# Designing a minibinder against a bacterial pyrophosphokinase

A site that combines an exposed tryptophan, a stretch of accessible backbone and several acidic side chains poses a mixed chemical problem. A binder has to cover nonpolar surface while leaving nearby polar groups with suitable partners, whether its own atoms or water. The target here was bacterial 2-amino-4-hydroxy-6-hydroxymethyldihydropteridine pyrophosphokinase, an enzyme of folate synthesis, and the binder was a helical protein of 64 residues. All structures and binding outcomes came from computed models of the complex and were not measured.

Target sequence: MSTTLHKAIIGVGSNIDPWTHIEKAEQILASEADLRGIAAYAVTKPVGVTDQTDFVNGAYYVVTPLEREQFVAFLKDVENRLGRVRGPQKFGPRTMDLDLVAWDEDVLDKDFYRYDHVRIPVSELIDRYQLKLRKQKMNHIEEEEHGSAKRFTESD

Starting binder sequence: SPMTFEEFKAQVRALLASGASDEAIKGLIAKYIQQQGGLVSQDVLSEMNKNPRAKRLFKELFKQ

Backbone model:
Amino acid sequence: MSTTLHKAIIGVGSNIDPWTHIEKAEQILASEADLRGIAAYAVTKPVGVTDQTDFVNGAYYVVTPLEREQFVAFLKDVENRLGRVRGPQKFGPRTMDLDLVAWDEDVLDKDFYRYDHVRIPVSELIDRYQLKLRKQKMNHIEEEEHGSAKRFTESD
Amino acid sequence: SPMTFEEFKAQVRALLASGASDEAIKGLIAKYIQQQGGLVSQDVLSEMNKNPRAKRLFKELFKQ
Repeated sequence: MSTTLHKAIIGVGSNIDPWTHIEKAEQILASEADLRGIAAYAVTKPVGVTDQTDFVNGAYYVVTPLEREQFVAFLKDVENRLGRVRGPQKFGPRTMDLDLVAWDEDVLDKDFYRYDHVRIPVSELIDRYQLKLRKQKMNHIEEEEHGSAKRFTESD
Repeated sequence: SPMTFEEFKAQVRALLASGASDEAIKGLIAKYIQQQGGLVSQDVLSEMNKNPRAKRLFKELFKQ
């Protein structure tokens, strides 16, 4: 308790009525947590024909006094209240996914390094709020022993 | 030259005020989002939410 407020970055995804579920998720997080920031949402197919399912990704920055396991449980509760599919056999539709991507200075979800739909919105929040993440930089130090140039010299 | 958010906002409001067709308004919204690389900022969402017709037309662009 005396220790801290924690900084959480949450990855967001929805492909069923995404704007309605996003609105609800934002309202829940704003009222039940300390929602500090919302990244721009990325839409896979923004053209307005009647097409297929649009997929929307984003990220939230939340500050919380909860411990990590309690915060993950809170996120799962929010997912359930937003009608998380309970199909037992296969992946059902996703009304709202809320994944803990980073906690304090640690990246917990390796998808941050693998997918643009996670990296872009999360990086927006990191930059906007000047968040510090222990990540490749610590590995860079150890990897300096292996191959270095990337640190900075390269850019284009 | 790309449309700024303020220009987008002003144009949406003008189309709404003039009673433009749903297709004209949806076309403008879709064009702007496409210009933004598929990104929908909180400013855009806030603007769409200010008018019930705009909100409905925005959601129609992303039908399931």

In the starting model, binder residues Val40, Leu45, Phe58, Lys59 and Phe62 gathered around target Trp19. In a binder loop, Gly38 and Val40 formed backbone hydrogen bonds with target Val43 and Tyr41, respectively. Binder Gln42 hydrogen-bonded to target Glu26, and binder Lys55 formed a salt bridge with target Glu23. Each mutant was made from the best design so far and compared with it.

## 1. Asparagine 49 to lysine and lysine 59 to tyrosine

Changing asparagine 49 to lysine in helix 3 and lysine 59 to tyrosine in helix 4 was predicted to be advantageous. Lys59 had lain against target Trp19 and hydrogen-bonded to target Thr20. Tyr59 packed against both and hydrogen-bonded to target Glu23, a plausible use of an aromatic ring with a polar tip. Lys49 grazed target Glu23 and Glu26, where Asn49 had made no lasting contact.

Elsewhere, binder Lys63 gained contact with target Asp17, and binder Gln42 lost its hydrogen bond to target Glu26. Neither substitution could be credited alone, and both were carried forward.

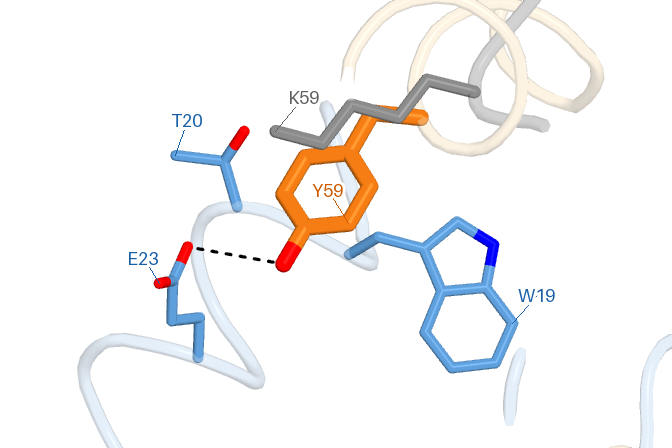
Lysine 59 to tyrosine, with the old side chain in gray, the new one in orange, and target Trp19, Thr20 and Glu23 in blue. The close-ups each come from a single predicted structure, whose polar contacts are dashed; some don't hold up in repeat predictions, and the text doesn't count them.

## 2. Glutamine 42 to arginine

The substitution of glutamine 42 to arginine in helix 3 left predicted binding about the same. Arginine preserved the packing against target Ile38 and added a salt bridge to target Glu26. An exposed ion pair may barely repay the cost of displacing water and restraining a long side chain. Gln42 was retained.

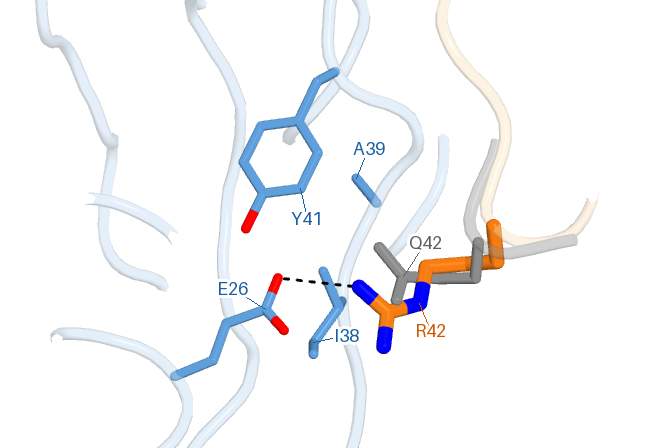
Glutamine 42 to arginine, with target Glu26, Ile38, Ala39 and Tyr41.

## 3. Leucine 61 to tryptophan

In helix 4, changing leucine 61 to tryptophan was predicted to be tolerated, without benefit. Leucine had no persistent partner on the target, whereas the larger indole reached target Lys45. Contact with a flexible lysine at the edge of the site apparently added little, and Leu61 stayed.

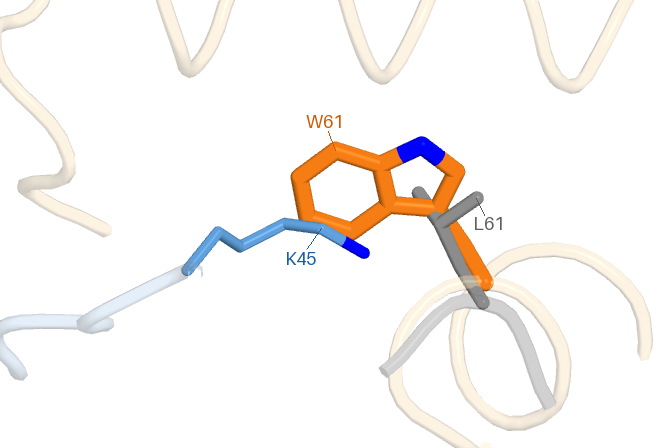
Leucine 61 to tryptophan, with target Lys45.

## 4. Valine 40 to tryptophan and lysine 55 to tryptophan

The mutant combining valine 40 to tryptophan with lysine 55 to tryptophan scored far below the best design so far. It could not be placed reliably on the target, so its contacts were unknown. Val40 had packed against target Trp19 while pairing with the backbone of target Tyr41, and Lys55 in helix 4 had supplied the salt bridge to target Glu23. Crowding in the loop, loss of the charge pair or both could have been responsible. Both substitutions were discarded.

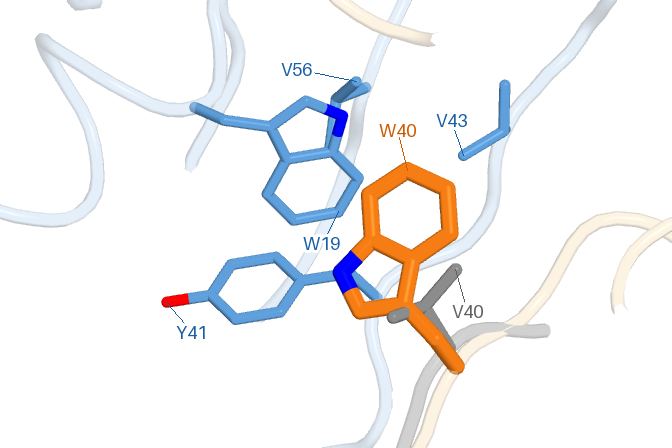
Valine 40 to tryptophan, superimposed on the earlier design's pose, with target Trp19, Tyr41, Val43 and Val56.

## 5. Substitutions at positions 39, 42, 49 and 59

Together, leucine 39 to arginine, glutamine 42 to arginine, lysine 49 to asparagine and tyrosine 59 to aspartate were predicted to be severely damaging. No trustworthy arrangement of the complex emerged. Asp59 would remove the ring that had rested on target Trp19 and Thr20 and bring negative charge toward target Glu23. Arg39 would put a charge where leucine had met target Ala42. These were likelier causes than Arg42, already tolerated alone, or the return to Asn49, but the effects were not separated. None was kept.

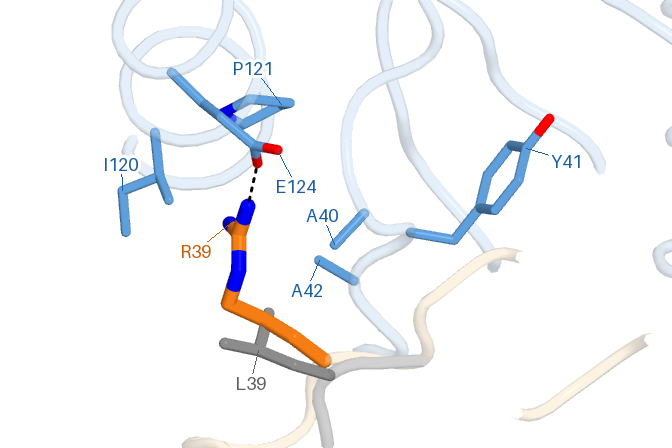
Leucine 39 to arginine, with target Ala40, Tyr41, Ala42, Ile120, Pro121 and Glu124.

## 6. Valine 12 to leucine

Predicted binding was stronger after the change of valine 12 to leucine. Neither side chain at this helix 1 position made sustained contact with the target, so the interface offered no explanation. Leucine generally suits a helix better than valine does and may have helped the binder's own fold. The mutant became the best design so far.

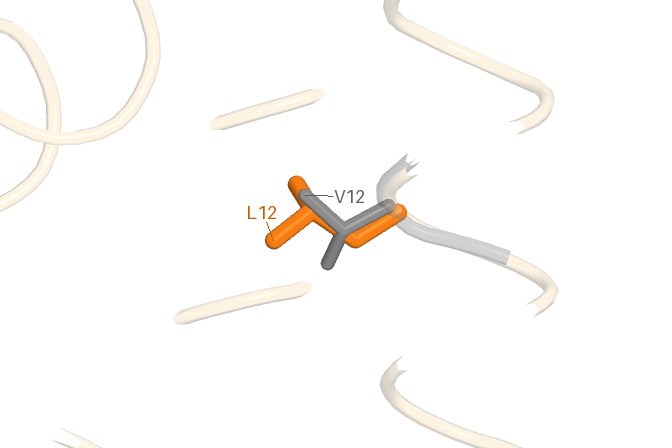
Valine 12 to leucine, with no target residue near enough to draw.

## 7. Phenylalanine 58 to methionine

Changing phenylalanine 58 to methionine in helix 4 was predicted to be harmless but brought no gain. Both side chains lay against target Trp19, which suggested that a flexible nonpolar chain could stand in for an aromatic ring here. Phe58 remained.

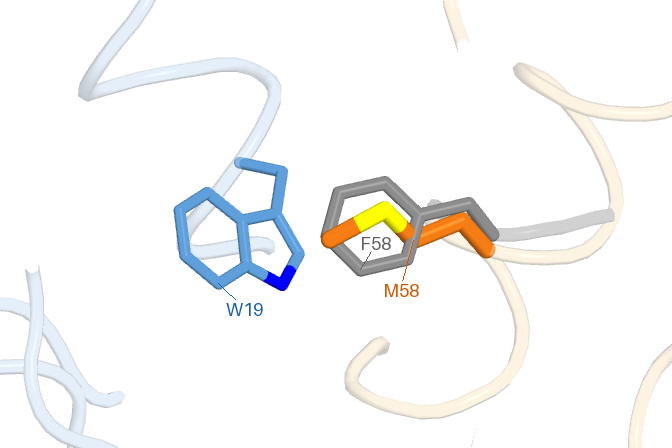
Phenylalanine 58 to methionine, with target Trp19.

## 8. Serine 41 to threonine

The loop substitution serine 41 to threonine was predicted to be helpful. Both residues only brushed target Ala40, so contacts did not account for the gain. Threonine branches at its beta carbon and favors extended backbone conformations, which might have steadied the loop where it paired with the target. Thr41 was carried forward.

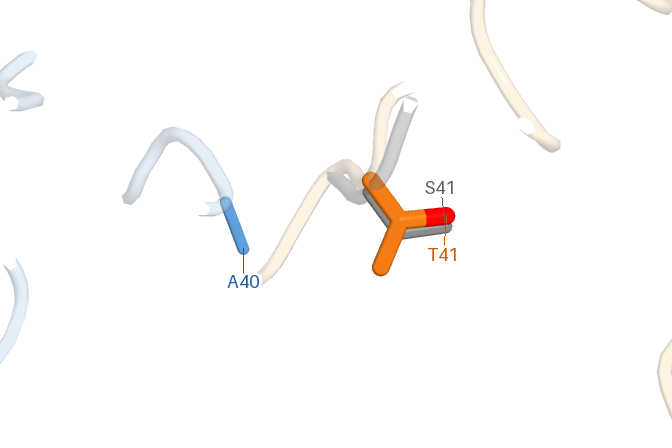
Serine 41 to threonine, with target Ala40.

## 9. Substitutions at positions 42, 48, 50 and 60

A mutant with glutamine 42 to arginine, methionine 48 to isoleucine, lysine 50 to alanine and glutamate 60 to aspartate scored above the best design so far. Arg42 again added a salt bridge to target Glu26 while staying against target Ile38, and binder Leu39 shifted from target Ala42 to target Ala40. Positions 48 and 50 in helix 3 and position 60 in helix 4 had no regular target contact before or after.

The salt bridge was the most visible change, but it had brought no gain in mutant 2. The other substitutions, or the altered background, may therefore have mattered. All four were adopted.

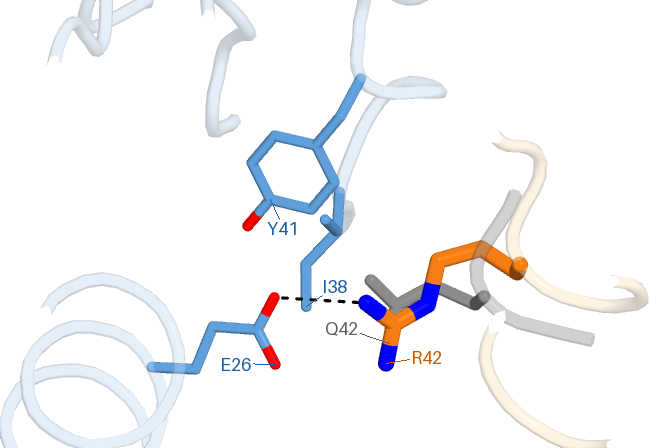
Glutamine 42 to arginine, with target Glu26, Ile38 and Tyr41.

## 10. Leucine 45 to proline

Predicted binding was much weaker with leucine 45 changed to proline. Leucine had extended from helix 3 to target Trp19 and Tyr41, whereas proline only skimmed the tryptophan. The salt bridge between binder Arg42 and target Glu26 also disappeared. Proline has little reach and lacks the amide hydrogen used in helical bonding, so local distortion may have compounded the lost packing. Leu45 was retained.

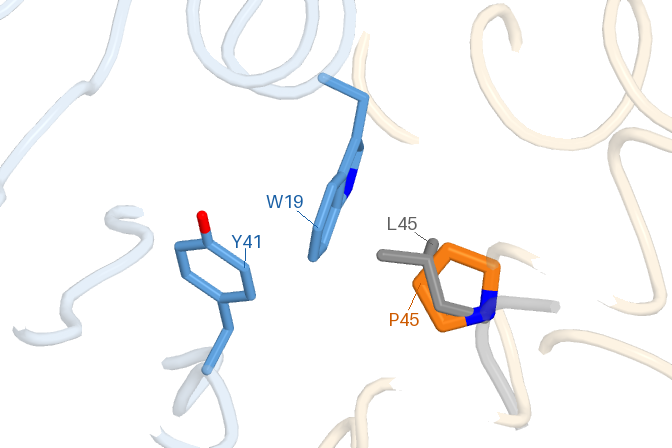
Leucine 45 to proline, with target Trp19 and Tyr41.

## 11. Glycine 37 to aspartate

Changing glycine 37 to aspartate had essentially no effect on predicted binding. Either residue made only glancing contact with target Val43. This loop position seemed to have room for a charged side chain but no useful partner for it, and Gly37 stayed.

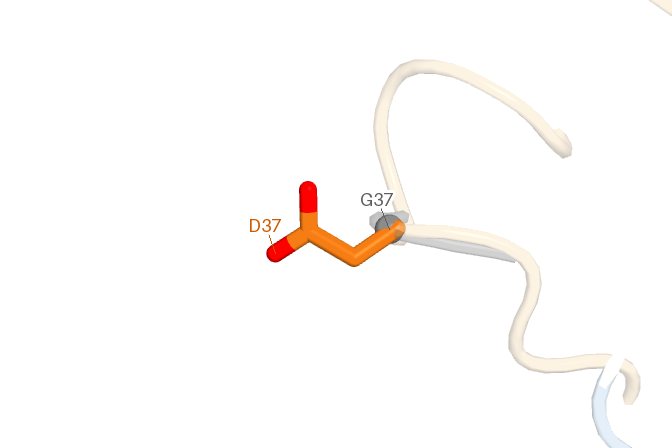
Glycine 37 to aspartate, with no target residue near enough to draw.

## 12. Valine 40 to methionine

The substitution of valine 40 to methionine was predicted to be harmful. Methionine kept both the packing on target Trp19 and the backbone hydrogen bond to target Tyr41, and it added packing against that tyrosine. Lost contacts therefore did not explain the result. Compact, beta-branched valine may have fitted the space or supported the loop better than a long, flexible chain, and it was kept.

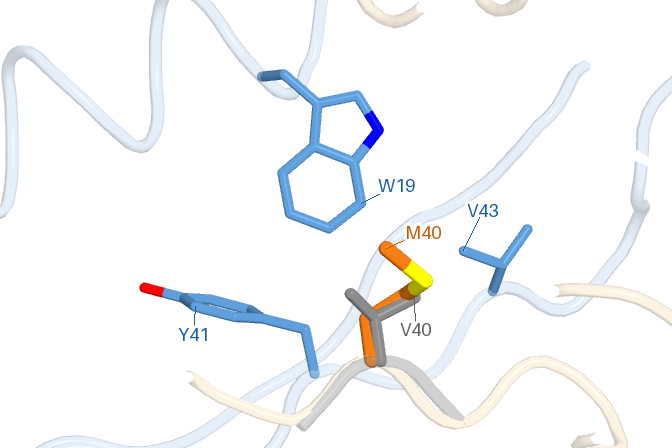
Valine 40 to methionine, with target Trp19, Tyr41 and Val43.

## 13. Glycine 38 to phenylalanine and valine 40 to leucine

Pairing glycine 38 to phenylalanine with valine 40 to leucine made predicted binding far weaker. The loop's backbone hydrogen bonds survived, Leu40 still met target Trp19, and Phe38 added packing on target Val43. Binder Leu39 moved from target Ala40 back to target Ala42. The contacts alone did not explain so large a loss, although the extra bulk may have strained the loop. Neither substitution could be blamed individually, and both were dropped.

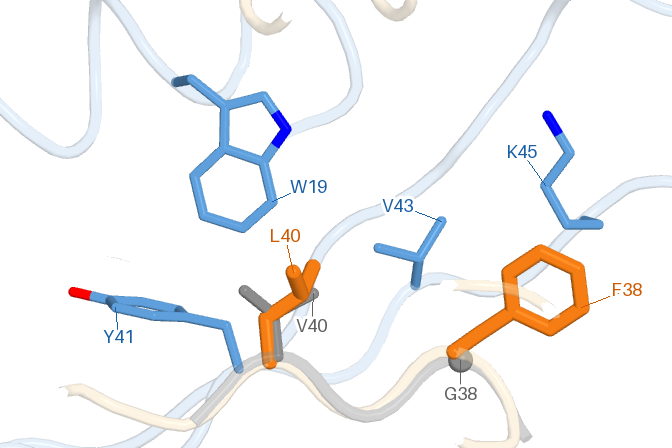
Glycine 38 to phenylalanine and valine 40 to leucine, with target Trp19, Tyr41, Val43 and Lys45.

## 14. Valine 40 to tyrosine

On its own, valine 40 to tyrosine was predicted to be highly damaging. Tyrosine preserved valine's contacts and added packing against target Tyr41 and Val43, while binder Leu39 again exchanged target Ala40 for Ala42. As with methionine, a larger residue touched more of the target and fared worse, suggesting that shape mattered more here than the extent of contact. Val40 remained.

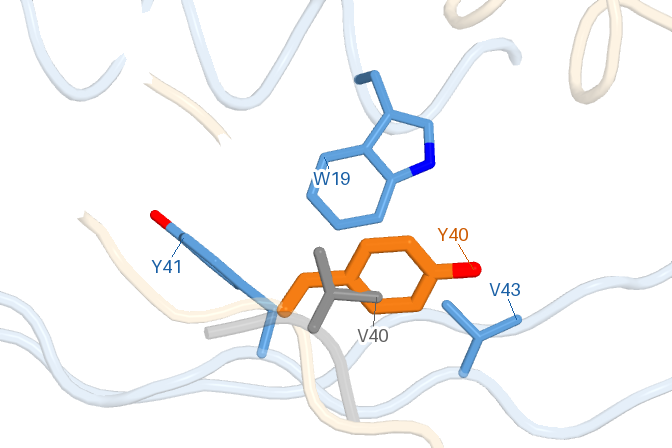
Valine 40 to tyrosine, with target Trp19, Tyr41 and Val43.

## 15. Lysine 63 to leucine

Near the end of helix 4, changing lysine 63 to leucine was predicted to be tolerated, with no advantage. Both residues rested against target Asp17. Lysine had formed no salt bridge with that aspartate, which may explain why its charge was dispensable. The design kept Lys63.

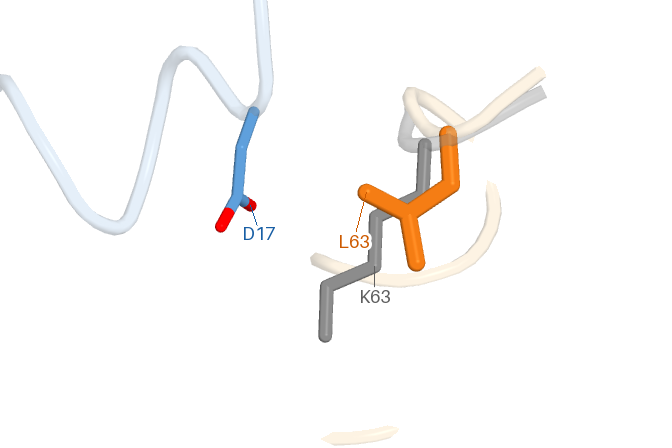
Lysine 63 to leucine, with target Asp17.

## 16. Substitutions at positions 18, 48, 50 and 60

The combination of serine 18 to alanine, isoleucine 48 to methionine, alanine 50 to lysine and aspartate 60 to glutamate scored below the best design so far. None of these positions consistently touched the target in either design, leaving the loss unexplained by contacts. The mutant reversed three substitutions from mutant 9 while keeping Arg42, which was consistent with a benefit among Ile48, Ala50 and Asp60. The accompanying Ala18 in helix 1 prevented a firm conclusion. The mutant was set aside.

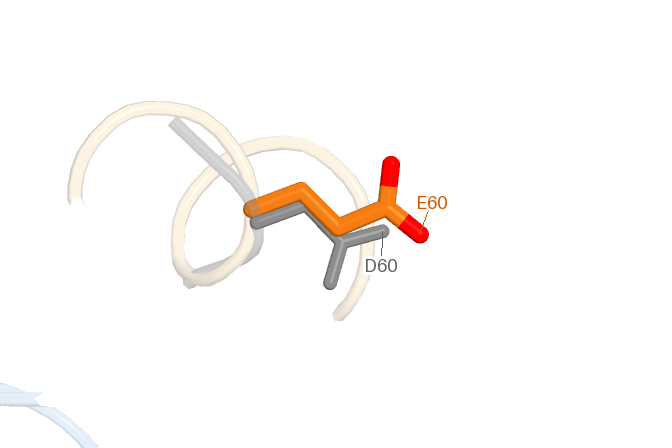
Aspartate 60 to glutamate, with no target residue near enough to draw.

## 17. Glycine 38 to isoleucine

Changing glycine 38 to isoleucine was predicted to be very harmful. Glycine had hydrogen-bonded to the backbone of target Val43, but the mutant had no dependable position on the target. Lacking a side chain, glycine permits close approach and backbone angles that isoleucine cannot easily adopt. Either property could explain this result and would also fit mutant 13. Gly38 was retained.

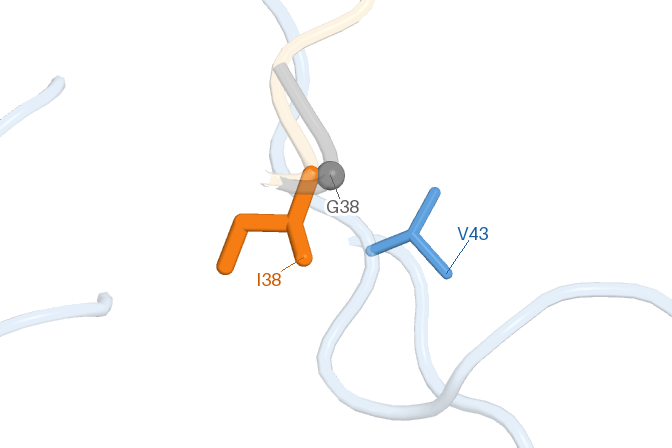
Glycine 38 to isoleucine, with target Val43.

## 18. Glycine 37 to arginine

The mutant with glycine 37 changed to arginine scored about level with the best design so far. Contact with target Val43 remained marginal. Since aspartate had also been tolerated, a side chain here probably faced solvent, where the sign of its charge mattered little. Gly37 stayed.

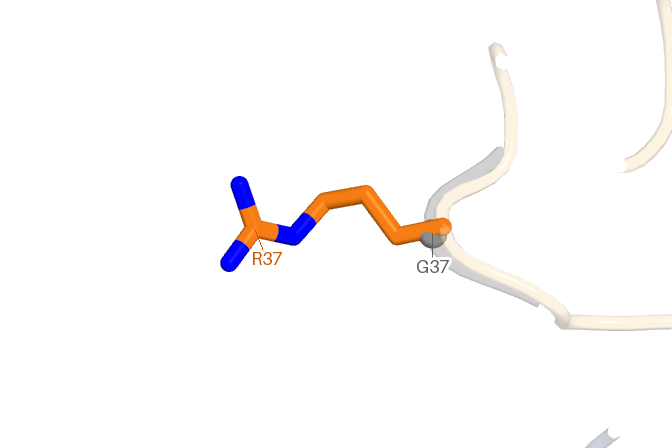
Glycine 37 to arginine, with no target residue near enough to draw.

## 19. Leucine 45 to alanine

Shortening leucine 45 to alanine left predicted binding much weaker. The packing against target Trp19 and Tyr41 vanished, and nothing replaced it. Because alanine suits a helix well, this result pointed more clearly than the proline mutant to a need for leucine's nonpolar bulk. Leu45 was kept.

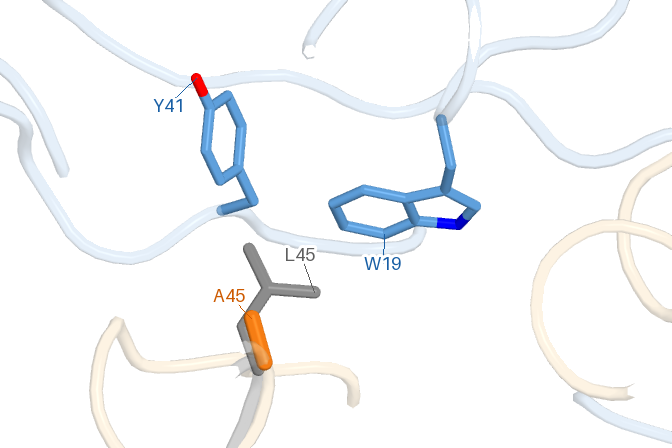
Leucine 45 to alanine, with target Trp19 and Tyr41.

## The final design and what the target favors

The best design overall was mutant 9, which scored far above the starting binder and had a confidently predicted interface. It differed from the start by Leu12, Thr41, Arg42, Ile48, Lys49, Ala50, Tyr59 and Asp60.

Final binder sequence: SPMTFEEFKAQLRALLASGASDEAIKGLIAKYIQQQGGLVTRDVLSEIKANPRAKRLFYDLFKQ

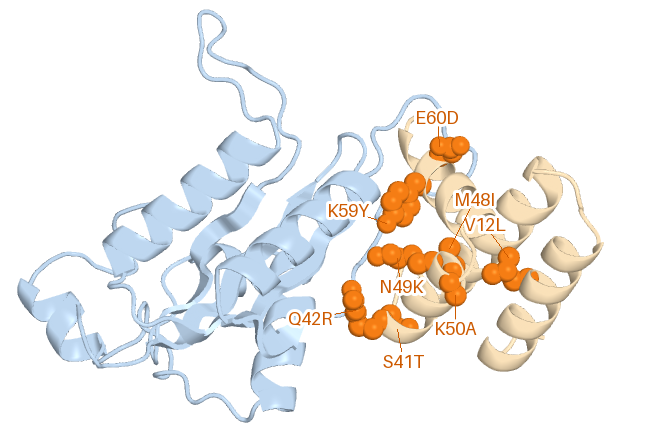
The final complex, with the target in pale blue, the binder in pale orange and the side chains that differ from the start as orange spheres.

The predictions favored a nonpolar cluster around target Trp19, supplied by binder Val40, Leu45, Phe58, Tyr59 and Phe62. Position 45 needed a side chain like leucine, long enough to reach target Trp19 and Tyr41, whereas position 58 accepted phenylalanine or methionine. Tyr59 combined packing with a hydrogen bond to target Glu23, although its benefit was never separated from that of Lys49. Binder Phe62 also met target Pro18, Val43 and Asp54, and binder Ala30 met target Val47, but neither was varied.

Along the backbone of target Tyr41 and Val43, the models favored a compact binder loop with glycine at 38, valine at 40 and threonine at 41. At the acidic edge, binder Lys55 and Arg42 paired with target Glu23 and Glu26, though the arginine alone gave no predicted gain. Binder positions 37, 61 and 63 accepted the substitutions tried, and Leu12 showed that a residue away from the interface could help. The predictions argued against enlarging binder residues 38 or 40, shortening residue 45 or making it proline, and, less certainly, placing an acid at 59 or a charge at 39.